Designing a minibinder against a single-stranded DNA endonuclease

The binder covers a surface of loops and helices on a single-stranded DNA endonuclease from Alphaproteobacteria, where nonpolar patches lie among polar and charged side chains. The binder has 76 residues and meets this surface with its second and third helices. No experiment stands behind the structures or binding outcomes here; all are predictions.

Target sequence: MILIPDDIRERLLANGAAERETDHVPVVKLFDPTGAATWLITEMMPDGDSLFGLCDLGFGCPELGYVSLAELERVKGPLGLGIERDIHFEARLPLSVYAEAARIAGRITESERVLAQAAAALRIRNPEIPPEGAGPTRR

Starting binder: MKEMFEELDKRFEEIKKLDIKELLEINYSFGKIFDEYLDKYFDEMTEEDLKKLNKLDNELHEIYLKEFRKKVKEEQ

Computed backbone of the complex, before any changes:
């Protein structure tokens, strides 16, 4: 399957080119169907290869960071299965909320309850955080 | 929450009975099932309960990968 179709690539590049650092909503979820790895991606750098997002390699330590698109495209597992895009994924919260939820849960989660807990926790620690759609900057 | 851990124990034995198509379908659903357990039980879970859930889910996933690789080799 095509991991990053043109419409998704355009959104990721636009996020990566933003003049002001913004806490973007994840655009795409990638996963290894024969392993434990999951990625929530918000940005693509101008090089067309460096993806930024929340990375969970299955070791209980989800982290914000970069992953190479070319490296993801080279992954081959049993039956020649590679990394896949979750075509049903839709995010409505900023990446920082997913990162906090993953810290709480020990892995990337879309649990509505844990996401609500994460959002509340971020507002308590950072009361200046703007309303929905504008979270902390990635620093 | 006792029901959650009992259900996980049953899944350990069920994975060994599945064919390749069924195993691929389970891996697709692992994250969804974990999230459903969190939605149902998170408010009553301690940090220890959550660590136990993560450990058991990781062990279940490792058994899945082992069975999947074994059955792929048997078809080569």
């Amino acid at each position: 399957m095509i991991l990053i179709p043109d419409d998704i690539r355009e959104r990721l590049l636009a996020n990566g080119a933003a003049e002001r650092e913004t806490d973007h909503v994840p655009v795409v979820k990638l996963f290894d169907p024969t392993g434990a790895a999951t990625w929530l991606i918000t940005e693509m750098m101008p090089d067309g290869d460096s993806l930024f997002g929340l990375c969970d390699l299955g070791f209980g330590c989800p982290e914000l960071g970069y992953v190479s698109l070319a490296e993801l495209e080279r992954v081959k597992g049993p039956l020649g299965l590679g990394i896949e895009r979750d075509i049903h994924f839709e995010a409505r919260l900023p990446l920082s909320v997913y990162a906090e939820a993953a810290r709480i849960a020990g892995r990337i989660t879309e649990s509505e309850r844990v996401l609500a807990q994460a959002a509340a926790a971020l507002r308590i620690r950072n009361p200046e955080i703007p309303p929905e759609g504008a979270g902390p900057t990635r620093r | 929450m006792k029901e959650m851990f009992e259900e996980l124990d049953k899944r350990f034995e069920e994975i060994k009975k599945l064919d390749i198509k069924e195993l691929l379908e389970i891996n697709y659903s692992f994250g969804k099932i974990f999230d459903e357990y969190l939605d149902k039980y998170f408010d009553e879970m301690t940090e220890e309960d959550l660590k136990k859930l993560n450990k058991l889910d990781n062990e279940l996933h490792e058994i899945y990968l082992k069975e999947f690789r074994k059955k792929v080799k048997e078809e080569q």

Each design changes the running best, which at first is the starting binder.

1. Does the L50F variant retain less affinity for the target than the running best? Yes, it is predicted to retain less. In helix 3, the binder's L50 rests against target A105. Phenylalanine gives up that contact and only grazes target I104 and V114, while binder F42 loses touch with I104. The ring may be too bulky here.

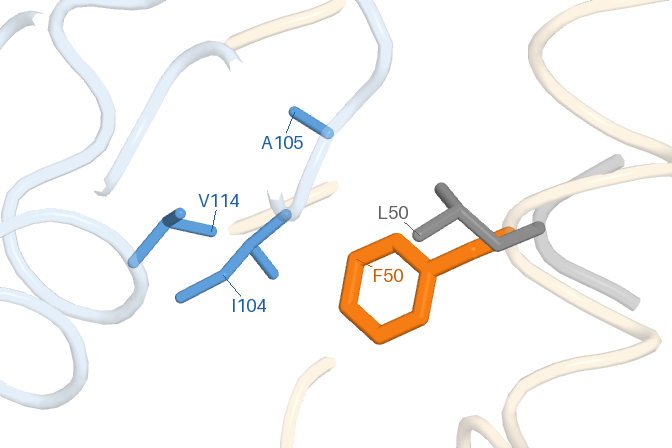
L50F beside target I104, A105 and V114, with the old side chain gray, the new one orange and target residues blue. Here and below, any dashes link polar atoms that lie close in one sampled model; only those that persist from model to model count as bonds in the text.

2. Is F42L deleterious to binding of the target? Yes, it is predicted to be. From helix 2, the binder's F42 lies against target I104, R113, V114 and Q117. Leucine reaches only R113 and V114, which suggests that it is too small to cover this patch.

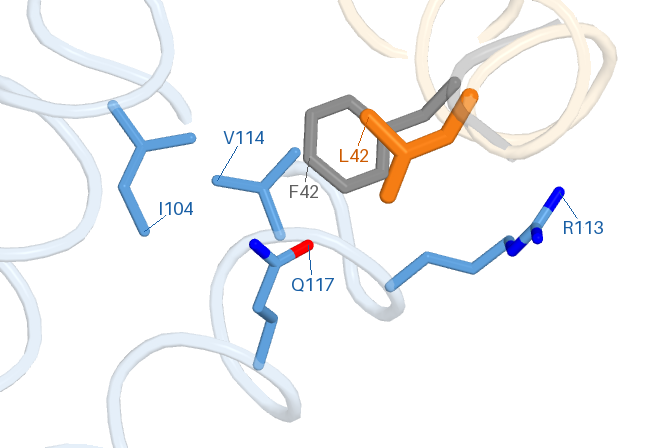
F42L with target I104, R113, V114 and Q117.

3. Does D35E+L38P undermine the running best's hold on the target? Yes, predicted binding is far worse. In helix 2, binder D35 hydrogen-bonds to target T109 and the E110 backbone, and binder L38 sits against target S111 and V114. The variant cannot be placed reliably on the target. Proline probably disrupts the helix, but its effect cannot be separated from that of the longer acid.

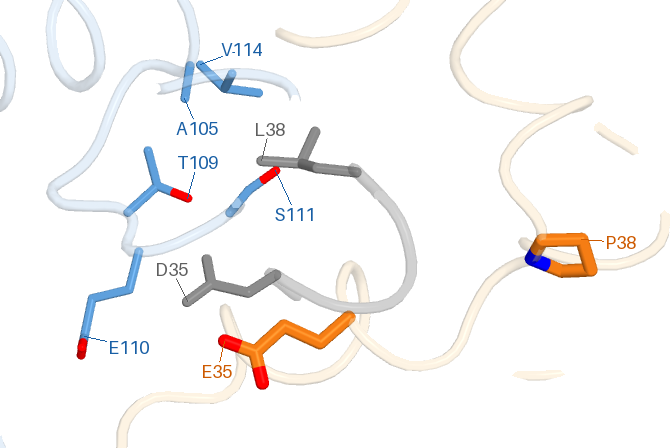
D35E+L38P, laid onto the earlier design's pose, with target A105, T109, E110, S111 and V114.

4. Would the F34Y+R69F variant bind the target better or worse than the running best? Better, by prediction, and both changes are carried forward. In helix 2, tyrosine lies against target R107 as phenylalanine does. In helix 3, binder R69 only brushes target T34 and P78, whereas F69 settles against both. An aromatic face plausibly suits the proline ring, though neither change can be credited alone.

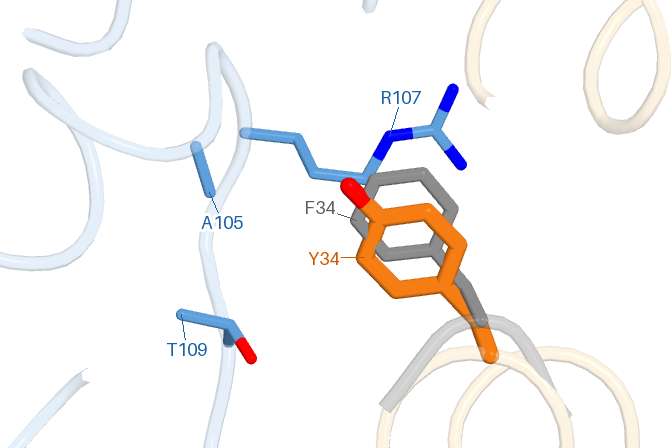
F34Y with target A105, R107 and T109.

5. Does the D43Y variant retain less affinity than the running best? Yes, its computed affinity is lower. The binder's D43, in helix 2, forms a salt bridge with target R113. Tyrosine still touches the arginine but cannot pair with its charge, which probably accounts for the loss.

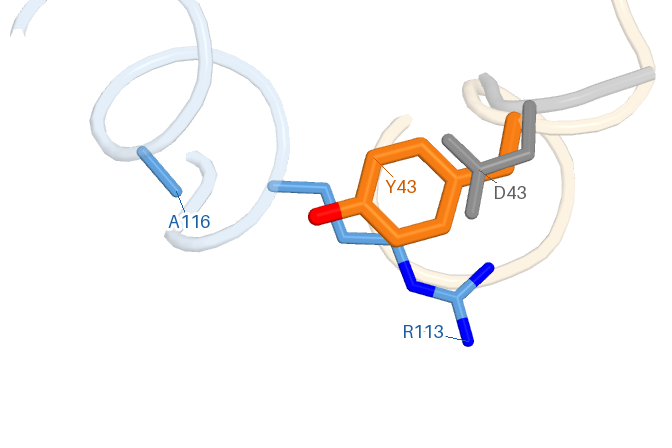
D43Y with target R113 and A116.

6. Is D35Q+H61L deleterious to binding? Yes, severely so in the prediction. Binder D35 hydrogen-bonds to the target loop at T109 and E110, while binder H61, in helix 3, scarcely reaches target G35. The variant's placement is too uncertain to show new contacts. Glutamine may fit the loop less well than the short aspartate, but H61L could share the blame.

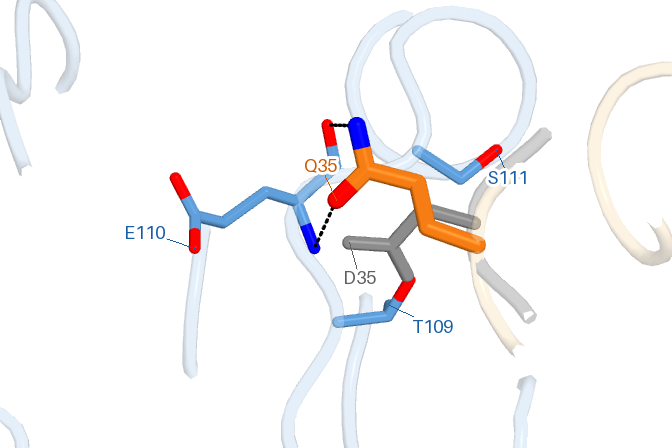
D35Q with target T109, E110 and S111.

7. Does Y28H+Y34R undermine what the running best already does well? Yes, modelled binding weakens. At binder position 28, in helix 2, histidine keeps the contact with target F31 but loses tyrosine's hydrogen bond to target E84. Binder R34 gains a hydrogen bond to the target's I108 backbone, yet puts a positive charge beside target R107. The lost bond, the repulsion or both could be responsible.

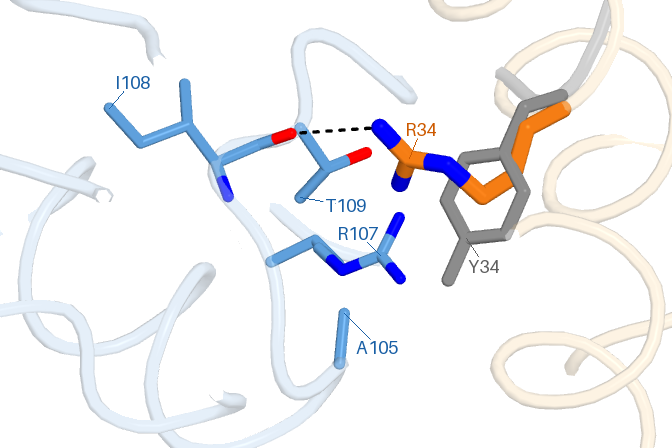
Y34R with target A105, R107, I108 and T109.

8. Would the L38V+N58T variant bind better or worse? Neither; it is expected to bind about the same, and the running best stays. Valine only skims target S111 and V114, where leucine fits closely. In helix 3, threonine trades a glancing contact with target R107 for one with target G58. The pair seems tolerated, perhaps helped by new contacts elsewhere, such as binder L24 against target L81.

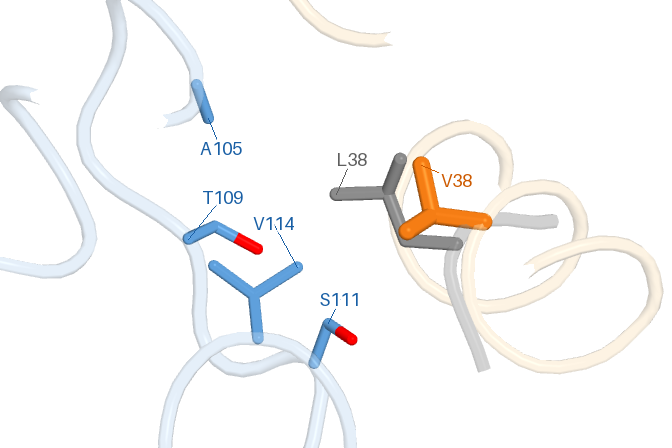
L38V with target A105, T109, S111 and V114.

9. Does the Y34M variant retain less affinity than the running best? Yes, the prediction is that it does. Both side chains lie against target R107, so the contacts do not readily explain the loss. A flat aromatic ring may suit arginine's charged group better than a flexible methionine does.

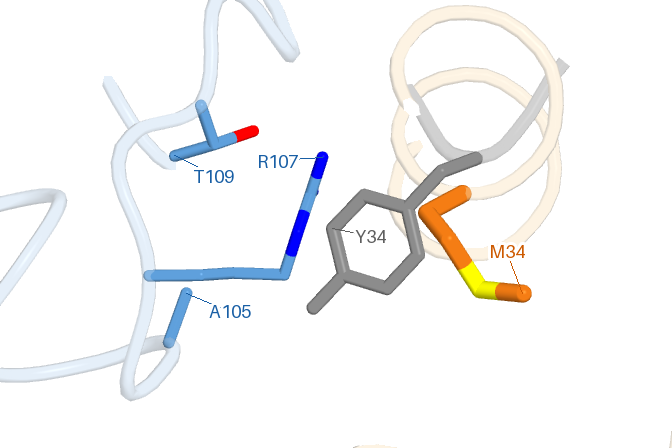
Y34M with target A105, R107 and T109.

10. Is D57Y deleterious to binding of the target? Yes, predicted binding falls sharply. The binder's D57, in helix 3, makes a salt bridge with target R107, whereas tyrosine merely leans on it. Contacts gained elsewhere do not compensate, which points to this charge pair as an anchor of the interface.

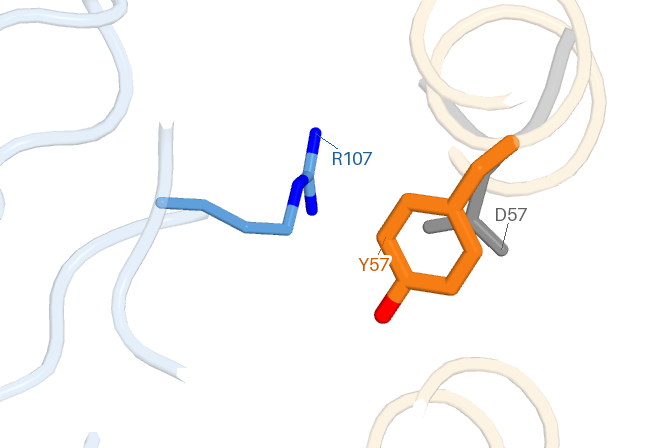
D57Y with target R107.

11. Does F69I undermine the running best's hold on the target? Yes, it is expected to weaken it. Binder F69 spans target T34 and P78, while isoleucine meets only P78. Both are nonpolar, so the ring's reach and shape appear to matter.

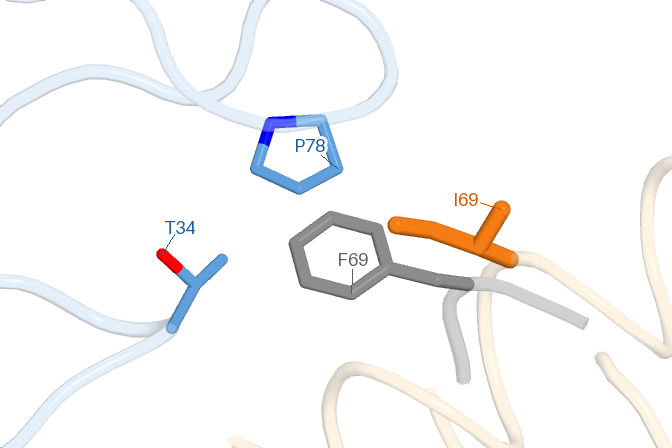
F69I with target T34 and P78.

12. Would the F68M variant bind better or worse than the running best? Worse, as modelled. In helix 3, binder F68 nestles against target L79 and L81. Methionine shifts to target P78 and L79, and probably covers this nonpolar loop less well than a broad, rigid ring.

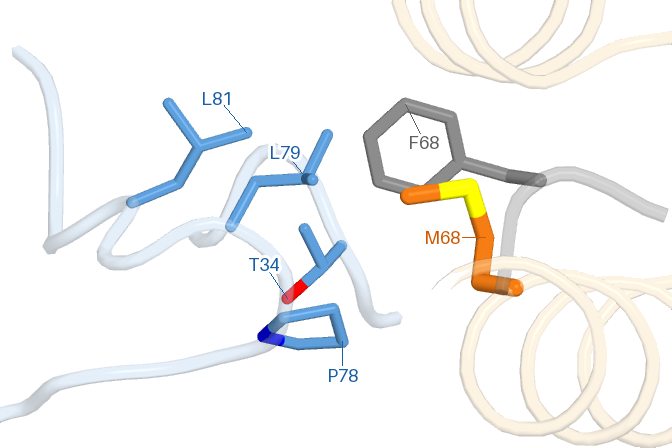
F68M with target T34, P78, L79 and L81.

13. Does the L65Q variant retain less affinity? No, its predicted affinity is about the same, and the change is not kept. Binder L65, in helix 3, rests on target T34, which glutamine hardly reaches. That contact seems to contribute little.

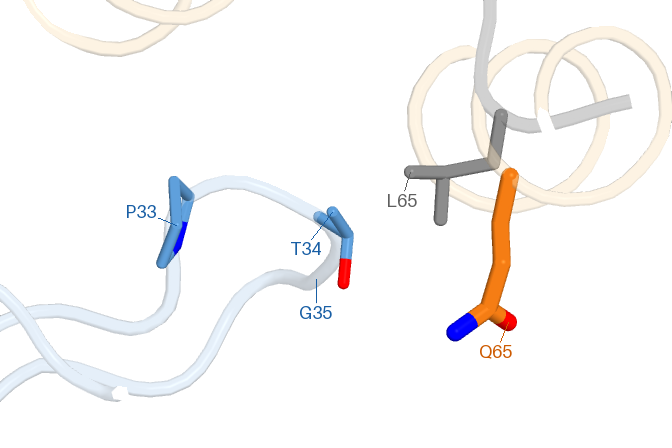
L65Q with target P33, T34 and G35.

14. Is N54Y deleterious to binding? No, it is computed to be roughly neutral, and the running best stays. Binder N54, in helix 3, hydrogen-bonds to the target's A105 backbone. Tyrosine instead lies against target G60 and G106 and bonds to their backbones, while binder L50 loses contact with target A105. The gains and losses may cancel.

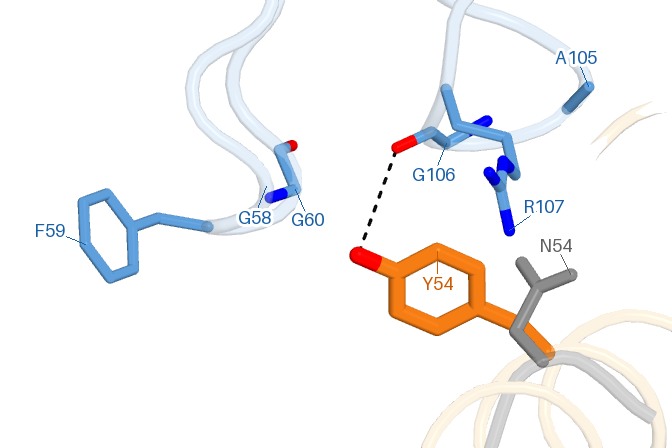
N54Y with target G58, F59, G60, A105, G106 and R107.

15. Does Y28K+D35Y undermine what the running best already does well? Yes, modelled binding is much poorer. The changes remove the binder ring that meets target F31 and E84, along with the aspartate that bonds to target T109 and E110. No dependable bound arrangement emerges, and either loss could be the cause.

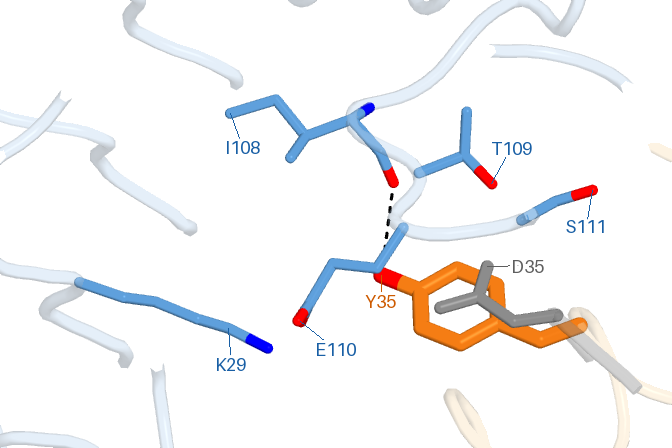
D35Y with target K29, I108, T109, E110 and S111.

16. Would the F42W variant bind better or worse than the running best? Better, by prediction, and the change is carried forward. Tryptophan keeps phenylalanine's contacts with target I104, R113, V114 and Q117 and adds a hydrogen bond to Q117. Its larger ring and NH group seem to suit a nonpolar patch with a polar rim.

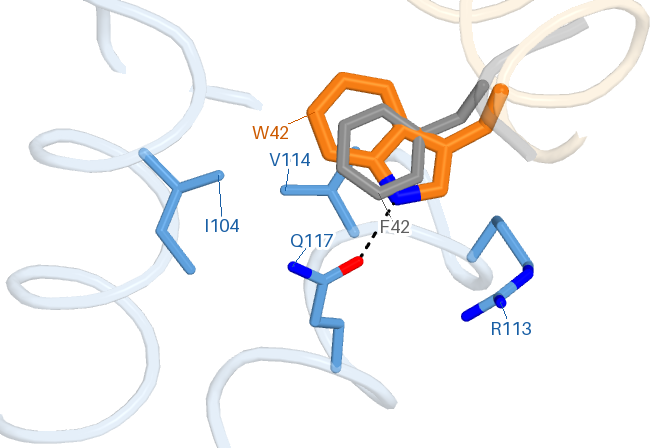
F42W with target I104, R113, V114 and Q117.

The best design overall is F34Y+F42W+R69F, which is predicted to bind far better than the starting binder.

Final binder: MKEMFEELDKRFEEIKKLDIKELLEINYSFGKIYDEYLDKYWDEMTEEDLKKLNKLDNELHEIYLKEFFKKVKEEQ

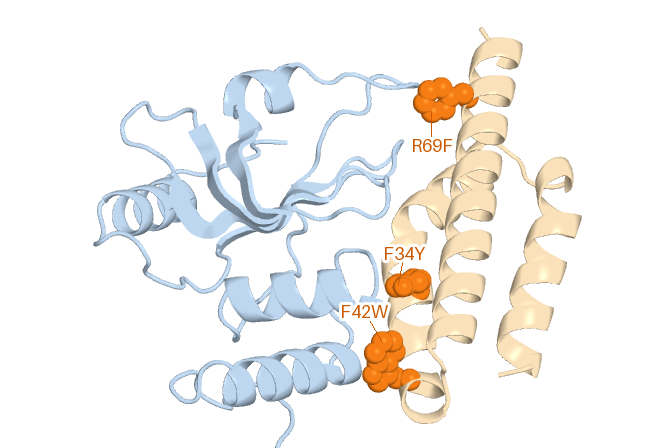
The whole final complex, with the target pale blue, the binder pale orange and the side chains changed by F34Y+F42W+R69F as orange spheres.

The predictions favor a binder that meets each of two target arginines with an acid and an aromatic ring: binder D57 and Y34 at target R107, and binder D43 and W42 at target R113. At position 42, tryptophan does better than phenylalanine, and leucine does worse. They also favor phenylalanine at binder positions 68 and 69, against the target loops bearing T34, P78 and L79. Binder D35 and Y28 look worth keeping for their hydrogen bonds, although neither is changed alone. Binder D39 also bonds to the target, from S111 to R113, but is untested.

Binder positions 54 and 65 tolerate the changes tried, as do 38 and 58 in the pair L38V+N58T. The predictions argue against removing either salt bridge, especially that of D57, against replacing the interface rings with nonaromatic side chains, and against phenylalanine at binder position 50. On the less certain evidence of paired changes, they also discourage a positive charge beside target R107 and a proline within helix 2.